Mutating a helical minibinder against a Gracilinema caldarium response regulator

The starting design was an 85-residue minibinder that laid its first and third helices against a response regulator receiver protein from Gracilinema caldarium. All structures and outcomes described here were computed, and none was verified by experiment.

Target sequence: MVQHGSILLVEDDLSQQEYLEMILERLDISADIAGTKKEAQYLLETSITTNSPYKLIILDILLPDGTGSELLQMIRTDPMYKEVYQPTKIIMLTALDDLKYTAGSFAQECDFYLTKPIQKEQFLSLLNFIKIV

Starting binder sequence: SEEEEEEERRKALMFLIRSAAKELMEKLEKLEKKVDDPAIKELKDILKKLEENIDEAENDMDALKKMYRIAVRVLARIAEISAQV

Here is the predicted structure of the unmutated complex.
Amino acid sequence: MVQHGSILLVEDDLSQQEYLEMILERLDISADIAGTKKEAQYLLETSITTNSPYKLIILDILLPDGTGSELLQMIRTDPMYKEVYQPTKIIMLTALDDLKYTAGSFAQECDFYLTKPIQKEQFLSLLNFIKIV
Amino acid sequence: SEEEEEEERRKALMFLIRSAAKELMEKLEKLEKKVDDPAIKELKDILKKLEENIDEAENDMDALKKMYRIAVRVLARIAEISAQV
Repeated sequence: MVQHGSILLVEDDLSQQEYLEMILERLDISADIAGTKKEAQYLLETSITTNSPYKLIILDILLPDGTGSELLQMIRTDPMYKEVYQPTKIIMLTALDDLKYTAGSFAQECDFYLTKPIQKEQFLSLLNFIKIV
Repeated sequence: SEEEEEEERRKALMFLIRSAAKELMEKLEKLEKKVDDPAIKELKDILKKLEENIDEAENDMDALKKMYRIAVRVLARIAEISAQV
């Protein structure tokens, strides 16, 4: 059985990856990281074949090869994913100044969102609410 | 205890709702200066109602979850309005 993190973080900005990863490490939470939509799709496909779905997925809306909202739509509507991932919570990361580039990205309703720059207290409160630990 | 954990979860969600309402209201106020769209006033009124009603919902997890979803829908509407500017 392949062991992987409990959380999938999809974020292309290395500084943001490191920031969130450091917060998660202090909580003893492991995360798999994808910097592109394609990498995230690979990890999601692997999670299905190994019967190891993530408990939480954190998706940046703007990615170099597409949008996180496309992944959200896939996870929530594609027959390969929707039953297995129904209990998984999905957090969308967005910048309020970039909302004009994300119109339509919220057609599939997310469970939670966080705005960039991500406030540590908001992130911790969200993790506490979800009981990921 | 289970009661303490549930109270902590409700407090966390209340904090998230307040944070969202504040951030979205600030964005709407900036957007209002650039766009003359009556939806902006409607969204601001929705956020004001969230803030006014949050304390009376503090012991009702289902109500708090619905209030957070309203905030998410406001975000989606702001994105749509922003794209038309």

The binder's first helix ran along the target helix spanning Glu121 to Phe129 and reached across to target Thr115 and Leu96. Its third helix covered the target strand carrying Phe112 and Tyr113, along with a hydrophobic patch at target Leu99 and Phe106. Each variant was made from, and compared with, the best design so far. Below, residues numbered up to 85 belong to the binder, and higher numbers to the target.

Once Arg9Phe and Ala12His were in the first helix, predicted affinity was far lower. Arg9 had rested against target Phe129 and Lys131 and hydrogen-bonded to the Phe129 backbone, while Ala12 lay against Ser125. Phenylalanine cannot donate that bond and histidine needs more room, but the variant could not be placed reliably enough to check either explanation.

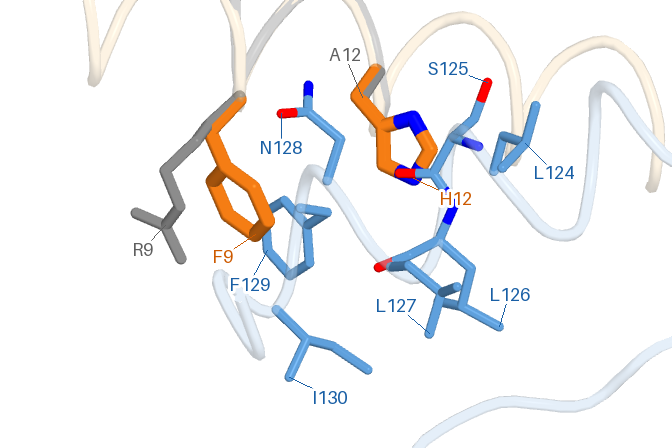
Arg9Phe and Ala12His are laid onto the earlier pose near target Ser125 and Phe129, with old side chains gray, new ones orange and target residues blue. Each close-up shows one of several predicted models, with close polar atoms joined by dashes; the description keeps to bonds found in a majority of the models.

With Arg69Tyr and Glu80Asn applied to the third helix, predicted binding was reduced. Arg69 had formed a salt bridge with target Glu109 and a hydrogen bond to the Cys110 backbone, whereas neutral tyrosine found no lasting partner. Position 80 only grazed the target in either form, making the arginine the likelier loss.

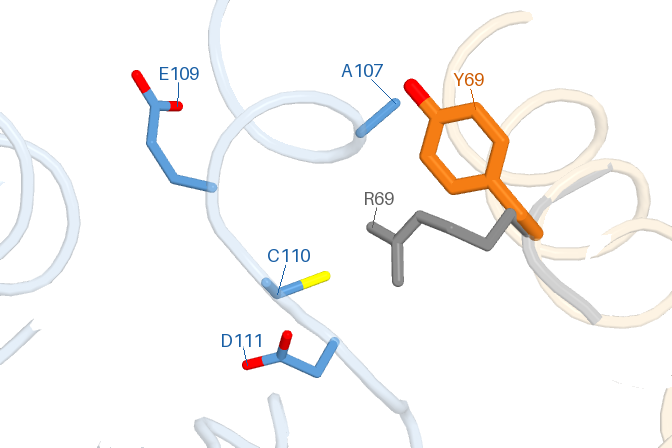
Arg69Tyr is shown near target Glu109 and Cys110.

For Glu23Gly and Ser82Trp, computed binding was much lower. Glycine gave up the first helix's hydrogen bonds to target Thr115 and Gln122, and it also tends to destabilize helices. Near the end of the third helix, tryptophan kept serine's contact with target Lys100, but both it and binder Ile78 lost Leu99.

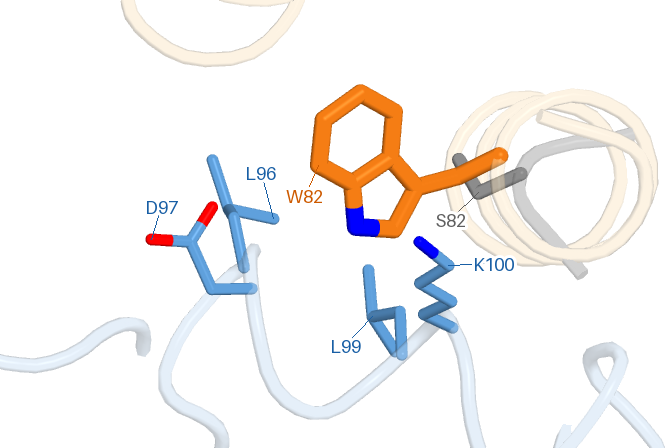
Ser82Trp is shown near target Leu99 and Lys100.

Under Arg73Glu and Ser82Asp, the modeled interface was about as strong as before, and neither mutation was kept. Position 73 went from no lasting contact to brushing target Gln108. Asp82 lost Leu99 but stayed against Lys100, whose positive charge may have suited it.

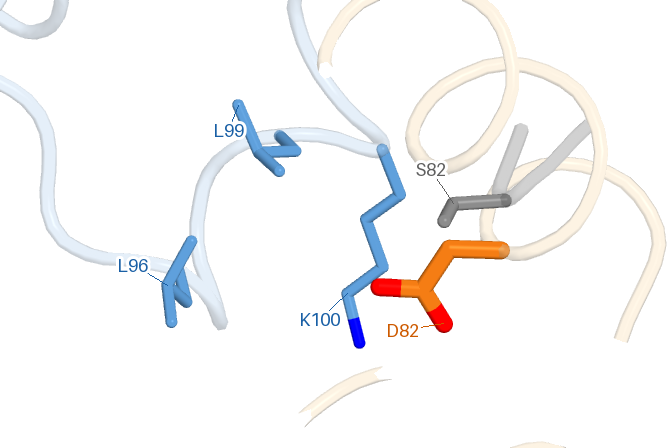
Ser82Asp is shown beside target Leu99 and Lys100.

Leu24Phe with Lys65Tyr appeared detrimental to predicted binding. Both rings turned glancing contacts into packing, Phe24 against target Leu96 and Tyr113, and Tyr65 against Phe112 and Phe129. Binder Lys27 traded its bond to the Leu96 backbone for a salt bridge with Asp97, and Ala83 left Lys100. These mixed changes did not clearly explain the decline.

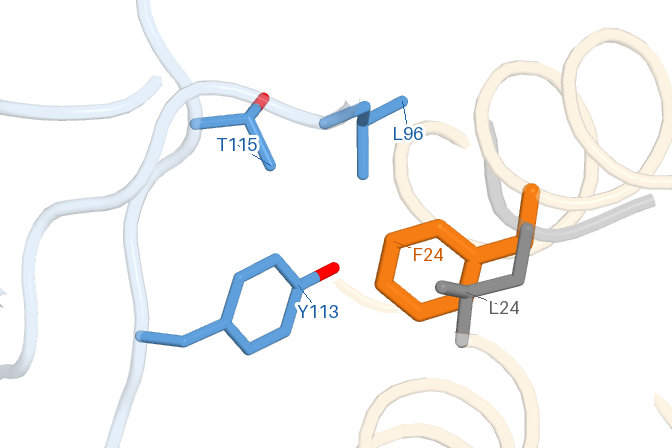
Leu24Phe is shown with target Leu96 and Tyr113.

The modeled complex suggested that Phe15Glu with Ala83Asn loosened binding. In the first helix, Phe15 had covered target Glu121 and Gln122. Glutamate held neither, perhaps repelled by Glu121, and neighboring Leu16 also lost Gln122. A new hydrogen bond from Asn83 to the backbone of target Thr102 apparently did not compensate.

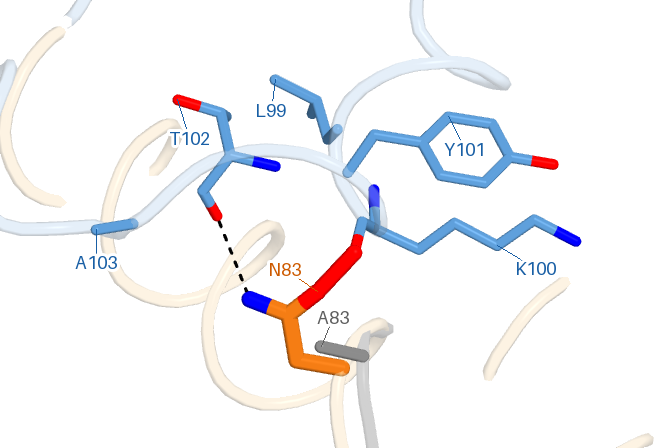
Ala83Asn is shown near target Lys100 and Thr102.

Once Arg9Trp and Leu75Ile were introduced, expected affinity fell sharply, and no dependable pose emerged. Leu75 had nestled among target Leu99, Phe106 and Tyr113, where isoleucine, which branches closer to the backbone, might fit poorly. Replacing the flexible Arg9 with a bulky ring beside Phe129 could equally have been responsible.

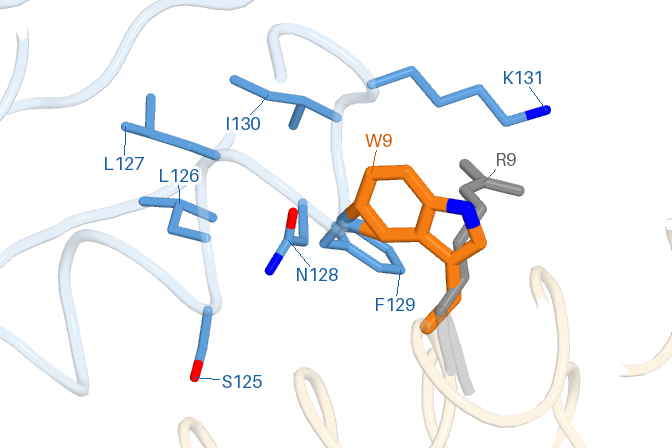
Arg9Trp is shown with target Phe129 and Lys131.

With Glu5Asp and Glu23Leu applied, predicted binding was greatly reduced, and the binder's placement became uncertain. Glu5 had only skimmed target Lys131, whereas Glu23 had hydrogen-bonded to Thr115 and Gln122. Leucine suits a helix but cannot make those bonds, which suggested that this spot needed a polar group.

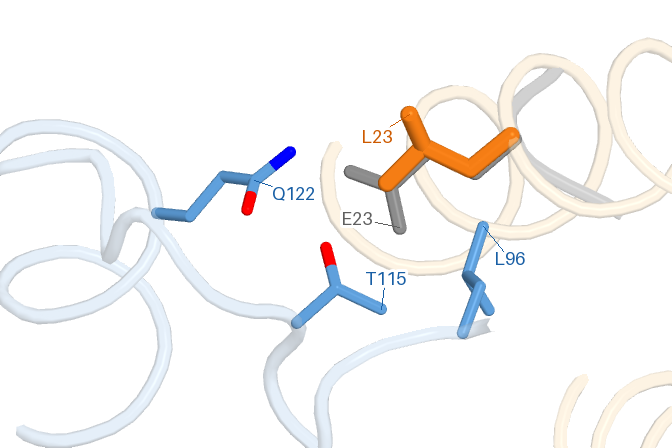
Glu23Leu is shown with target Thr115 and Gln122.

For Arg9Asp and Arg69Asn, computed binding was far lower. Asp9 still touched target Phe129 and even formed a salt bridge with Lys131, but the backbone hydrogen bond was gone. The shorter Asn69 held neither Glu109 nor Cys110. An attractive new charge pair seemingly could not replace what the two arginines had supplied.

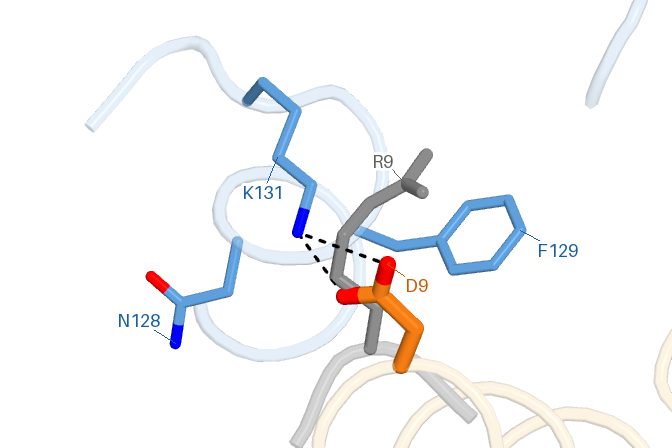
Arg9Asp is shown beside target Phe129 and Lys131.

Under Glu8Ile and Tyr68Leu, the predicted interface became much weaker, with no trustworthy pose. Glu8 had hardly reached target Asn128. Tyr68, on the third helix, had both leaned on Phe112 and hydrogen-bonded to the Tyr113 backbone, a double role that leucine's purely hydrocarbon side chain could not fill.

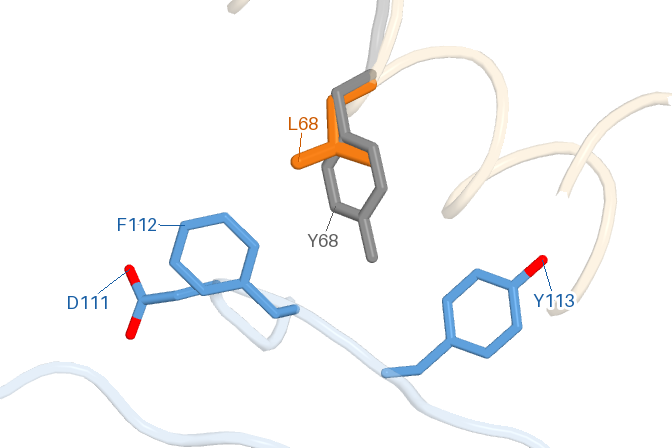
Tyr68Leu is laid onto the earlier pose beside target Phe112 and Tyr113.

Phe15Asn with Arg69Ser appeared highly detrimental to modeled binding. Asn15 merely brushed target Ser125 instead of covering Glu121 and Gln122, and Ser69 lost the links to Glu109 and Cys110. Binder Leu16 and Val72 lost packing too, so the smaller side chains probably loosened both helices.

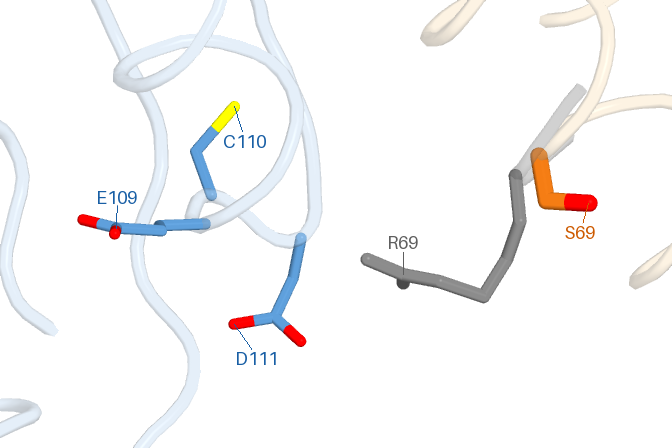
Arg69Ser is shown near target Glu109, Cys110 and Asp111.

The model suggested that Tyr68Asp with Arg73Ile loosened binding severely, leaving no reliable complex to inspect. Arg73 had lacked a steady partner, so suspicion fell on position 68, where aspartate removed the ring and put a negative charge near target Asp111. The starting design remained the best design so far.

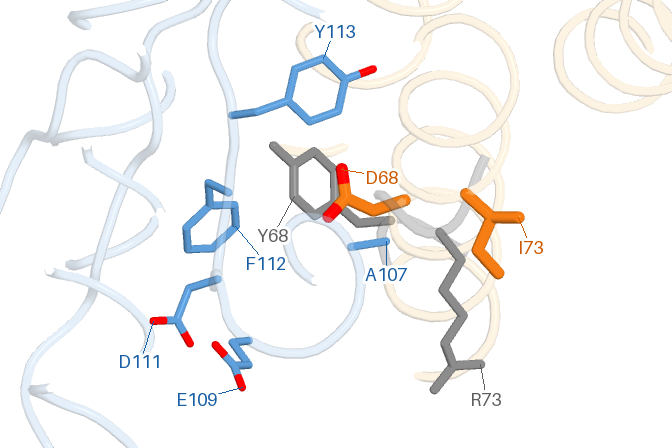
Tyr68Asp and Arg73Ile are shown with target Glu109, Asp111, Phe112 and Tyr113.

Once Lys27Phe and Ala71Ile were in the sequence, predicted affinity was higher, and both were carried forward. Phe27 gave up lysine's hydrogen bond to the backbone of target Leu96 but still lay against that residue. On the third helix, Ile71 reached target Tyr113, where alanine had made no lasting contact. Better coverage of this hydrophobic surface plausibly helped, though neither mutation was tested alone.

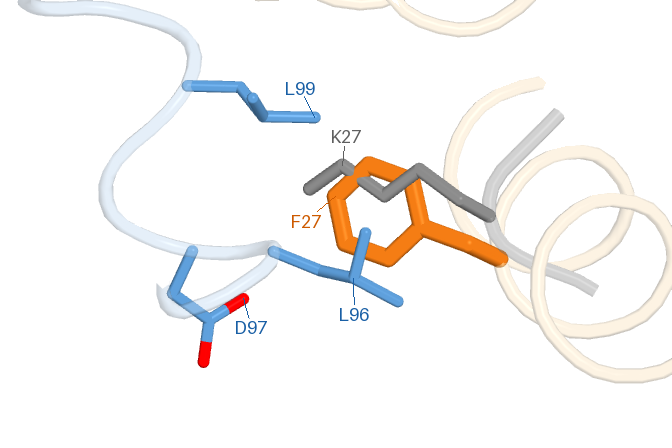
Lys27Phe is shown with target Leu96, Asp97 and Leu99.

With Ala76Ile and Ala79Leu applied, predicted binding dropped far below that of the best design so far. In that design, Ala76 sat against target Gly104, and Ala79 against Leu99 and Ala103. Both larger side chains met Phe106 instead, while binder Leu75 lost Leu99, and Arg69 and Val72 lost Ala107. The added bulk may have shifted a closely seated helix.

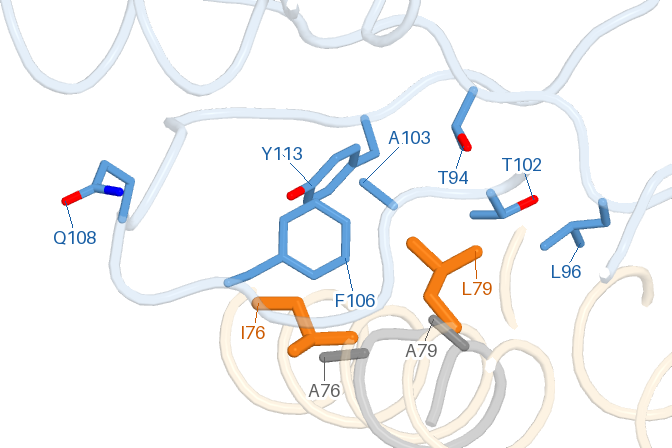
Ala76Ile and Ala79Leu are shown near target Ala103 and Phe106.

For Ala12Asp and Val72Leu, computed binding was higher, and this variant became the best design so far. Asp12 kept the contact with target Ser125 and added Asn128, both fitting neighbors for a polar side chain. Leu72 only grazed Ala107 and Tyr113, where valine had packed, and binder Arg69 lost its hydrogen bonds to the target backbone. However, binder Ala20 and Leu24 settled onto Tyr113 and Leu96 respectively, so the gain may have come from a reseating of the binder.

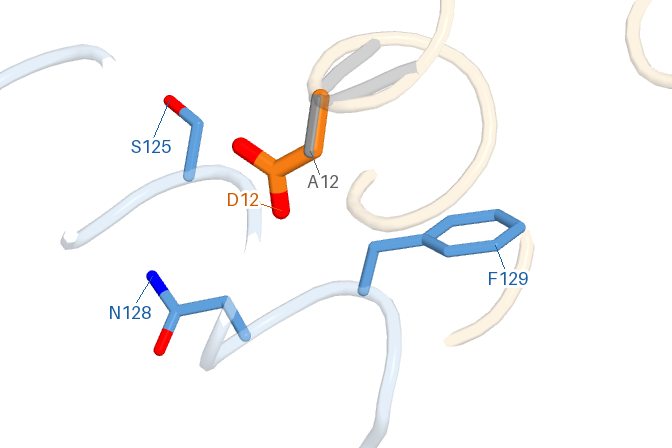
Ala12Asp is shown beside target Ser125 and Asn128.

Under Glu23Ala and Leu24Val, the modeled interface became far weaker. Alanine lost the hydrogen bonds to target Thr115 and Gln122, the shorter valine scarcely reached Leu96, and binder Ala20 came away from Tyr113. This agreed with the earlier replacements of Glu23, although each had come with a second mutation.

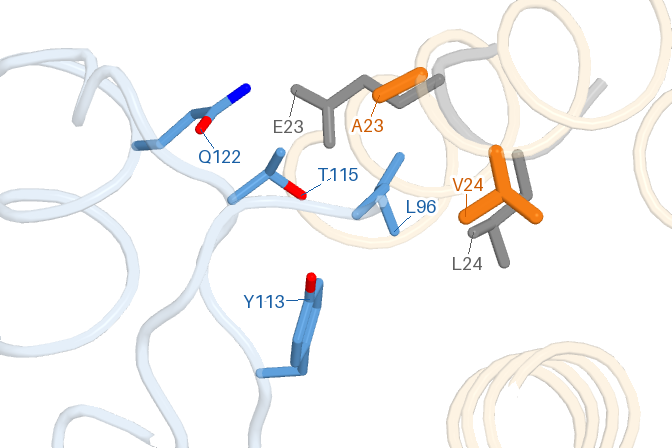
Glu23Ala and Leu24Val are shown with target Leu96, Thr115 and Gln122.

Asp12Asn with Ala83Lys appeared largely inconsequential for predicted binding, and the pair was not kept. Asn12 retained its packing on target Ser125 and Asn128 and added hydrogen bonds to both, while Lys83 lay against Lys100. New surface hydrogen bonds often just replace bonds to water, which may explain the lack of gain.

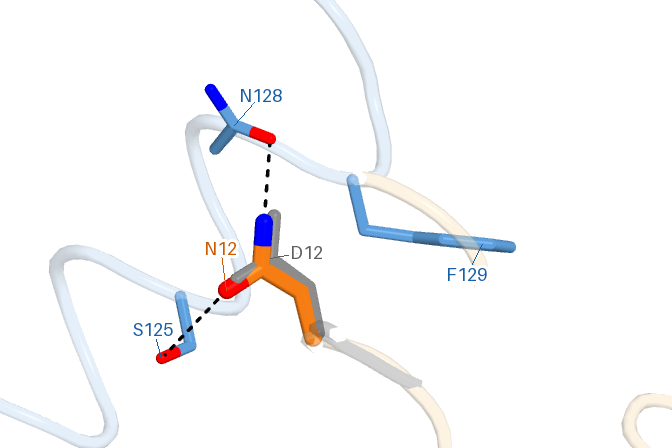
Asp12Asn is shown beside target Ser125 and Asn128.

The best design overall carried Ala12Asp, Lys27Phe, Ala71Ile and Val72Leu. It was predicted to bind far better than the starting design, with a confidently modeled interface.

Final binder sequence: SEEEEEEERRKDLMFLIRSAAKELMEFLEKLEKKVDDPAIKELKDILKKLEENIDEAENDMDALKKMYRIILRVLARIAEISAQV

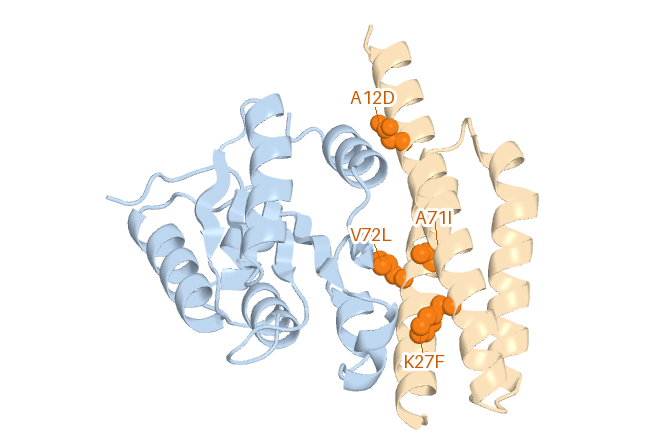
The final complex is shown with the target pale blue, the binder pale orange and the side chains that differ from the start as orange spheres.

For this target, the predictions favored a hydrophobic center, with binder Leu24 and Phe27 on target Leu96, Ile71 and Leu75 on Tyr113, and Leu75 and Ile78 on Leu99. Binder Leu13, Phe15 and Leu16 extended that packing along the target helix. Around these, the predictions favored specific hydrogen bonds: arginine at 9 to the Phe129 backbone, glutamate at 23 to Thr115 and Gln122, and tyrosine at 68 to the Tyr113 backbone. Position 12 accommodated aspartate or asparagine, and positions 76 and 79 did better as alanines.

Because mutations came in pairs, these preferences remained inferences. The predictions argued against stripping the polar groups from Glu23 or Tyr68, replacing Arg9, making position 15 polar, or adding bulk at 24 and 65 or at 76 and 79. Variants that replaced Arg69 also fared poorly, although its contacts did not persist in the final design.